Client: The target is a quercetin dioxygenase-like cupin family protein from Hyphomicrobiales.

Target sequence: MYKYMKGSTHELASLEIAIKAMPDDPRVWVPQAPNVFFRPMFLNTMAGQWCNLLKVTRSGVLSKHVHPAPVFGLVLKGKWHYFEHDWMAEEGSFVFEPPGEIHTLNVPDDCDEMITFFNISGCMVYLDEDNKQIGYEDVFTKIDMCRAHYEKVGLGADYVDQFIR

Starting minibinder: MSEVDRLFAEADRLINELVPDPTNRYHKFLKSRFNQLDSWIGVPDEEFVLGGTGLSKEEALIVQLKQLISETREAAEKIAAAA

The predicted pose of the binder on its target:
Amino acid sequence: MYKYMKGSTHELASLEIAIKAMPDDPRVWVPQAPNVFFRPMFLNTMAGQWCNLLKVTRSGVLSKHVHPAPVFGLVLKGKWHYFEHDWMAEEGSFVFEPPGEIHTLNVPDDCDEMITFFNISGCMVYLDEDNKQIGYEDVFTKIDMCRAHYEKVGLGADYVDQFIR
Amino acid sequence: MSEVDRLFAEADRLINELVPDPTNRYHKFLKSRFNQLDSWIGVPDEEFVLGGTGLSKEEALIVQLKQLISETREAAEKIAAAA
Repeated sequence: MYKYMKGSTHELASLEIAIKAMPDDPRVWVPQAPNVFFRPMFLNTMAGQWCNLLKVTRSGVLSKHVHPAPVFGLVLKGKWHYFEHDWMAEEGSFVFEPPGEIHTLNVPDDCDEMITFFNISGCMVYLDEDNKQIGYEDVFTKIDMCRAHYEKVGLGADYVDQFIR
Repeated sequence: MSEVDRLFAEADRLINELVPDPTNRYHKFLKSRFNQLDSWIGVPDEEFVLGGTGLSKEEALIVQLKQLISETREAAEKIAAAA
């Protein structure tokens, strides 16, 4: 029976992350699509899982896709919905998306800016009108997107390393 | 007329014919999608990104407009079923 536990002080233990979710530097937002951006927060290469904010400006939509693993969301600002569902996710909403659902995220025209925290496991598979795969993203492709963007905007390709575990 | 131009015209026509009520949630969704895709026309080809794909702007618009047409027909079916 343990009397007490010490926290890990081992040099190989993963480092914590404590960051301001809303970045002060607008260059931190990485383009996903026109008017769609993500902000990385945690990129877990061991589990194939990541956390980011998604920002959609000018009442946009995220293309049709499927998640083969669960997704959790918490709406920080604005609102959004899926074409496939009757509910609206608004500021303060918690969303759990079970694996295997196909959805298209839409931000209504009366919403200037939407920001949602997402915890995503596995991957995102983008689909065409016949549900054939046209795209794929996972933690590794997200890292690659970040490196390319951060190099381009002058933060440096290694800026993303602070979020990788 | 380009394939993109034809698909925009077809999507617009179908939304107005099949889901015409501007207060209907499906109409609002479909018009929002249409307007977003219309806004992509002005994005320079070399700046266009649709993450996770490899699609050019033209290819992306074709796929998205075909999806929008499909969604318009599905919305009409859902409205009819709820009536």

Consultant: All structures and effects on binding here are computed, not measured.

Client: Suppose the binder gets T53N. What happens to binding?

Consultant: Predicted binding stays put. Threonine and asparagine alike only graze the target's Ile134 and Gly135 from this loop position. The starting design remains the template, the best so far.

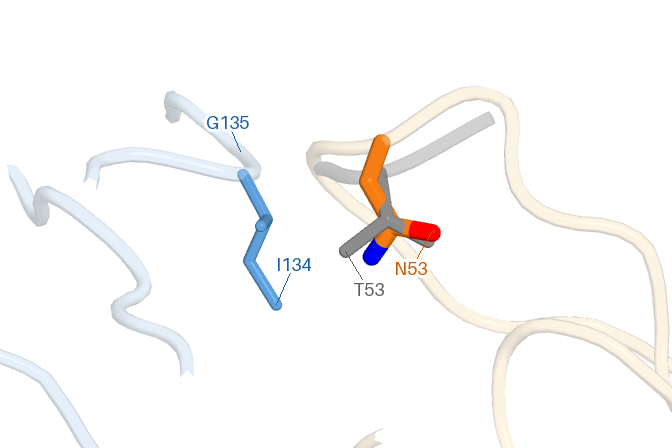
T53N near target Ile134 and Gly135, with the old side chain gray, the new one orange and target residues blue. These views use one predicted model apiece and draw its polar contacts as dashes; the text counts only contacts that most of the models share.

Client: Rate Q64T: helps, hurts, or neutral?

Consultant: Neutral, as modelled, so the template stands. This helix 3 position loses its hydrogen bond to target Ser63. New packing elsewhere, against target Thr104 and Ile134, may compensate.

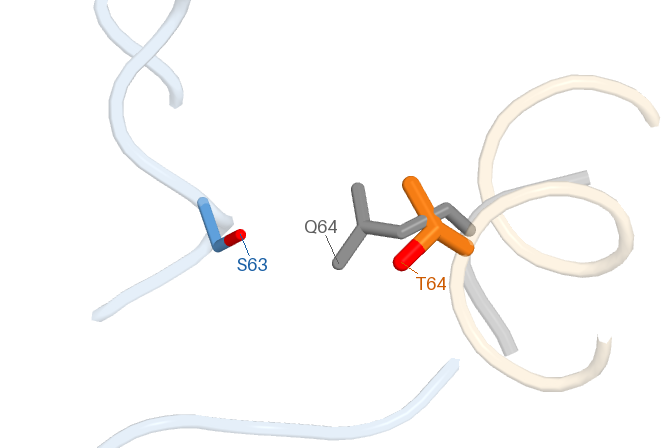
Q64T beside target Ser63.

Client: In what direction, if any, would Q36S move binding?

Consultant: Upward, by prediction, and this candidate becomes the template. In helix 2, Gln36 rests against the target's Gly60 and Val61. Serine keeps the Val61 contact, meets target Ser59 and hydrogen-bonds to its backbone. A short hydroxyl side chain may fit this target loop more easily here.

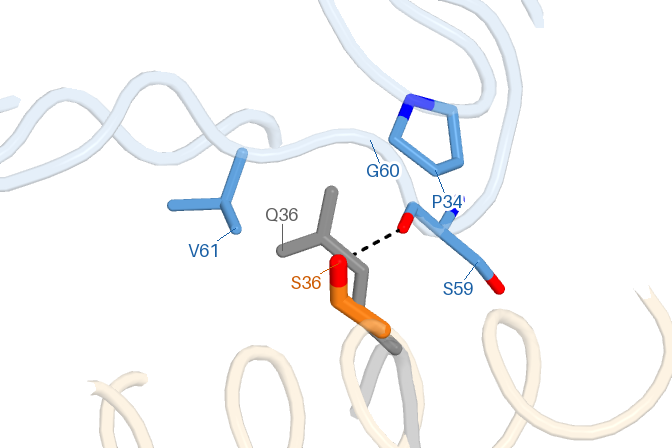
Q36S with target Ser59, Gly60 and Val61.

Client: What happens to binding with S32K?

Consultant: It is predicted to decrease, so Ser32 stays in helix 2. Lysine preserves serine's hydrogen bonds to target Asn106 and the Val107 backbone, but loses the bond to target Asp109 despite their opposite charges. It may be too long for the site. Binder Gln64 also releases target Ser63.

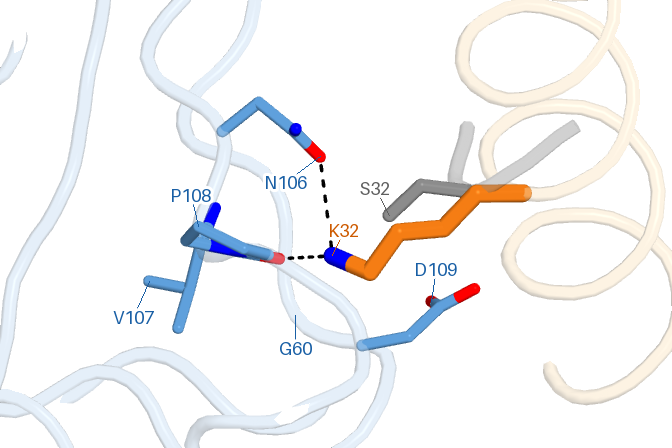
S32K with target Asn106, Val107 and Asp109.

Client: Does Q67K help, hurt, or do neither?

Consultant: It hurts predicted binding badly and is dropped. Gln67, in helix 3, lies against target Lys64 and Glu129. Lysine leaves Glu129 and hydrogen-bonds to target Thr104, while remaining beside Lys64, where like charges plausibly repel. Binder Tyr26 also loses contact with target Phe83.

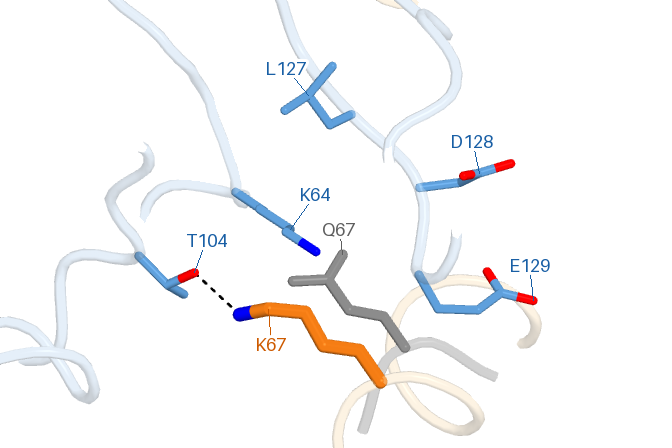
Q67K with target Lys64, Thr104 and Glu129.

Client: Which way, if any, does E71Q move binding?

Consultant: Upward in the predictions, so it joins the template. Like glutamate, glutamine reaches from helix 3 to target Phe83, but it adds a hydrogen bond to target Thr104. Removing a negative charge near target Glu84 may also help.

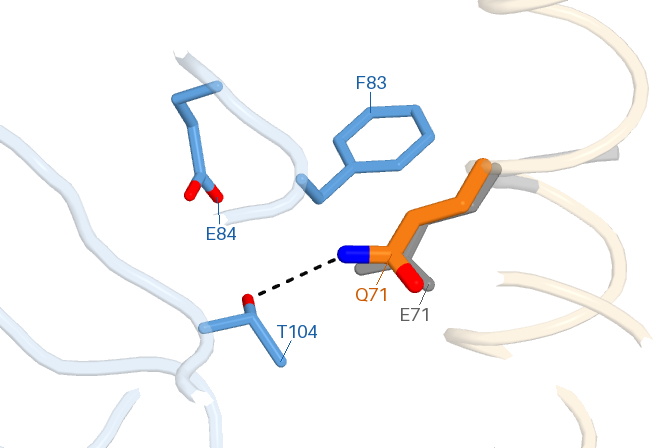
E71Q with target Phe83, Glu84 and Thr104.

Client: And what happens if Q71K follows?

Consultant: Expected binding holds level, and Gln71 stays. Lysine retains the target Phe83 contact and Thr104 hydrogen bond. It adds a salt bridge to target Glu84, but approaches the target's positive Lys64, so attraction and repulsion may cancel.

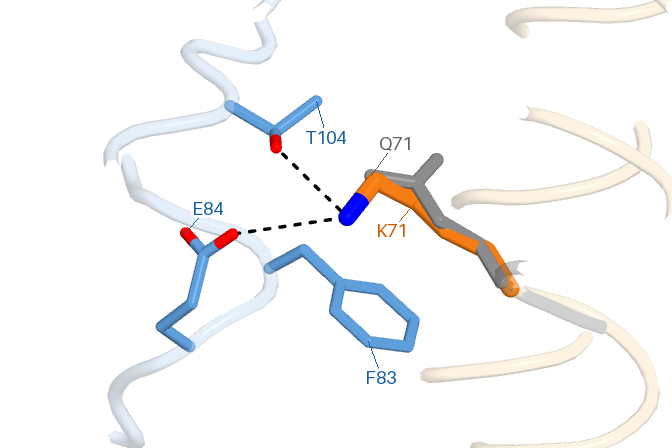
Q71K with target Phe83, Glu84 and Thr104.

Client: How would you rate G52L?

Consultant: It hurts greatly, as computed, so the template keeps Gly52. This loop glycine uses its backbone to hydrogen-bond with a target strand, at the Tyr136 backbone and Glu137. Leucine loses those bonds and leans on target Thr141 and Met145 instead. Glycine probably permits a close approach or backbone shape that leucine cannot.

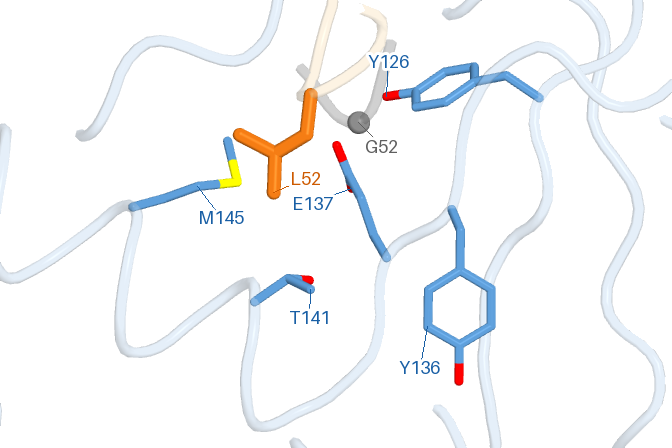
G52L with target Tyr136, Glu137, Thr141 and Met145.

Client: In what direction, if any, would Q67V shift binding?

Consultant: Upward, as modelled, giving a new template. Valine gives up glutamine's hydrogen bond to the target's Leu127 backbone, but touches target Asp128 as well as Lys64 and Glu129. A compact, uncharged side chain seems to suit this charged patch. Helix 2 may contribute too: binder Arg33 gains hydrogen bonds to the target backbone at Leu62 and Leu105, and binder Leu37 meets target Val61, although binder Ser36 loses its bond to target Ser59.

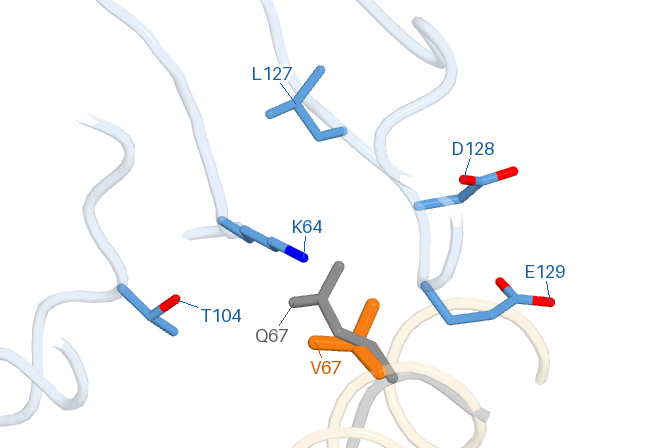
Q67V with target Lys64, Leu127, Asp128 and Glu129.

Client: Say L37P goes in. What happens?

Consultant: Predicted binding decreases, and Leu37 stays. Proline loses leucine's contact with target Val61. Binder Trp40 leaves Val61 too, and binder Arg33 loses its bonds to the target backbone. Proline lacks the amide hydrogen a helix needs, so it probably distorts helix 2.

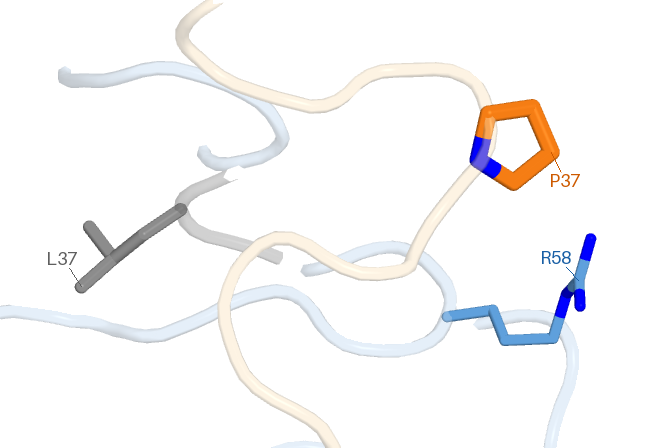
L37P near target Arg58, with the old binder laid onto the new pose.

Client: Rate S32T: helps, hurts, or neutral?

Consultant: Neutral by prediction, so serine remains. Threonine gives up the hydrogen bonds to target Asn106 and Val107, but nestles against target Asp109 and still bonds to it. Since lysine loses that bond and fares worse, Asp109 may be the partner that matters.

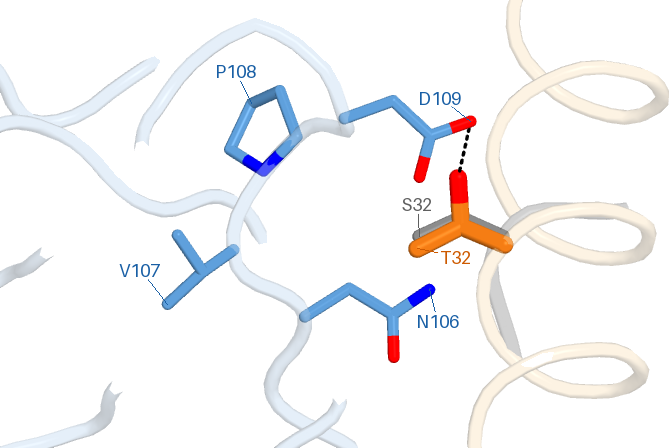
S32T with target Asn106, Val107 and Asp109.

Client: Would L55F move binding either way?

Consultant: Neither way in the predictions, and the template stands. Leu55, in the binder's loop, just brushes target Ile134. Phenylalanine makes fuller contact there, but the contacts don't explain why this brings no gain.

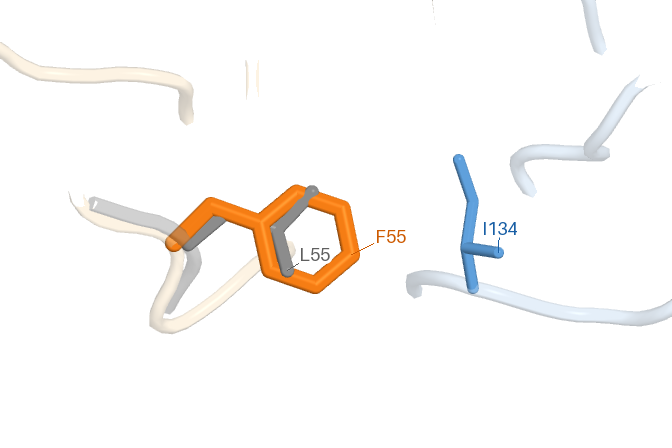
L55F beside target Ile134.

Client: What happens with the replacement Q64N?

Consultant: Modelled binding stays about the same, so Gln64 remains. The shorter amide still hydrogen-bonds to target Ser63. As threonine does comparably without that bond, the position looks tolerant.

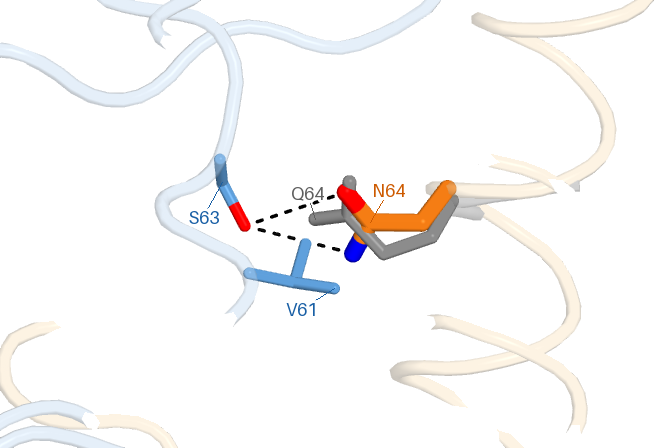
Q64N with target Val61 and Ser63.

Client: Is K66N helpful, harmful, or neutral?

Consultant: Neutral, as computed, and it is not carried forward. Lysine and asparagine both reach from helix 3 to rest against target Glu129. Lysine forms no salt bridge there, which may be why its charge is dispensable.

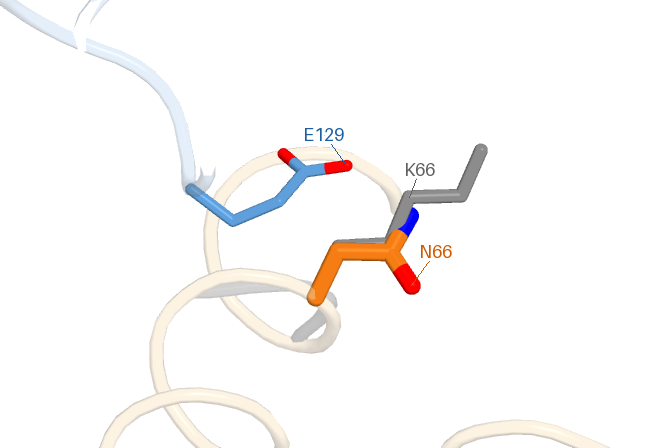
K66N beside target Glu129.

Client: In what direction, if any, does R25K take binding?

Consultant: None is predicted, so Arg25 stays. From helix 2, arginine hydrogen-bonds to the target backbone at Phe83 and His85 and touches target Asp86. Lysine trades these for a salt bridge with Asp86, apparently an even exchange.

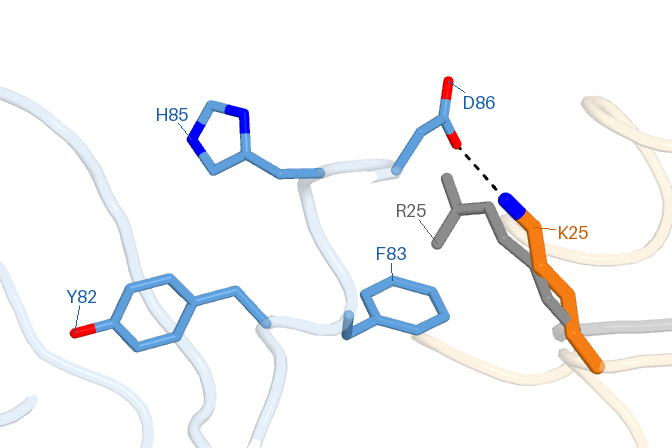
R25K with target Phe83, His85 and Asp86.

Client: What happens to binding in a candidate with F29Y?

Consultant: It is expected to stay put, and the template keeps Phe29. That helix 2 ring spreads across target His81, Tyr82, Phe83, Thr104 and Asn106. Tyrosine holds only Phe83 and Asn106, which may suffice, or a new salt bridge from binder Arg25 to target Asp86 may compensate.

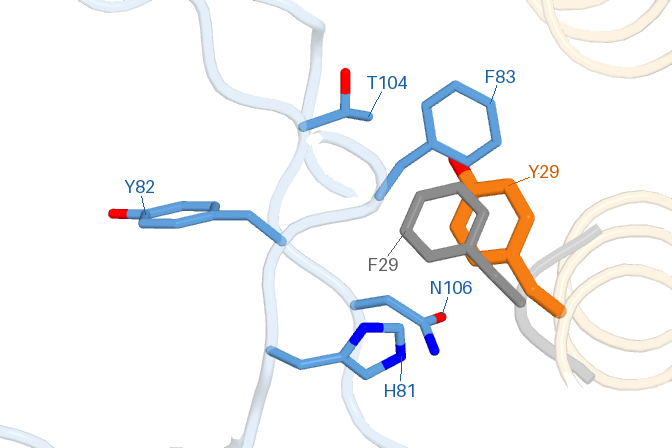
F29Y with target His81, Tyr82, Phe83, Thr104 and Asn106.

Client: How does S36Q rate?

Consultant: Neutral, as modelled, so Ser36 stays. In this template, serine only touches target Ser59. Glutamine does so too, while reaching target Val61 and hydrogen-bonding to target Asn106, though binder Ser32 loses its bonds to target Asn106 and Val107. Serine's earlier advantage seems to depend on its surroundings.

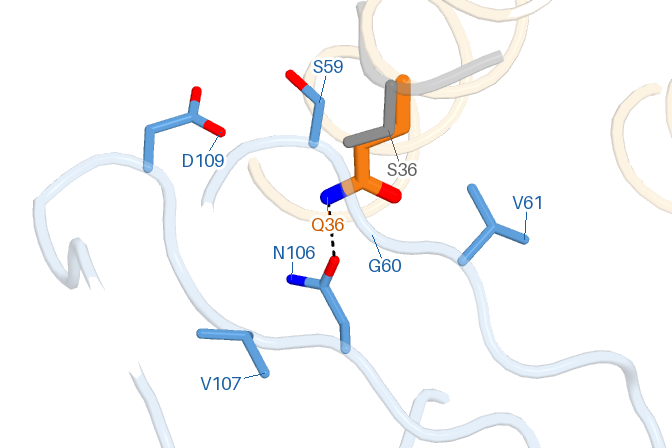
S36Q with target Ser59, Val61, Asn106 and Val107.

Client: Which candidate is best overall?

Consultant: The one carrying Q36S/Q67V/E71Q. It is predicted to bind far better than the start, and its interface is modelled with confidence.

Its sequence: MSEVDRLFAEADRLINELVPDPTNRYHKFLKSRFNSLDSWIGVPDEEFVLGGTGLSKEEALIVQLKVLISQTREAAEKIAAAA

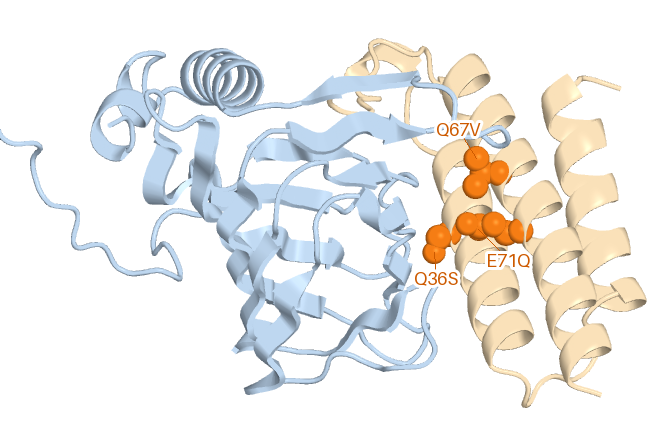
The final complex, with the target pale blue, the binder pale orange and the Q36S/Q67V/E71Q side chains as orange spheres.

Client: So what does this target want from a binder?

Consultant: The predictions favor aromatic rings at binder positions 26 and 29 against target Phe83, with binder Leu37 and Trp40 covering target Val61. Helix 2 also does best with a small hydroxyl side chain at 32 for target Asp109, and its Arg33 bonds to the target backbone.

In the binder's loop, they favor glycine at 52, which joins Gly51 in backbone bonding to target strands, while binder Val43 and Phe48 cover target Pro34. In helix 3, they favor compact, uncharged valine at 67, and a hydrogen-bond donor at 71, glutamine or lysine, for target Thr104.

Binder positions 25, 53, 55, 64 and 66 tolerate the replacements tried, and the preference at 36 depends on context. The predictions argue against lysine at 32 and proline at 37, and most strongly against leucine at 52 and lysine at 67.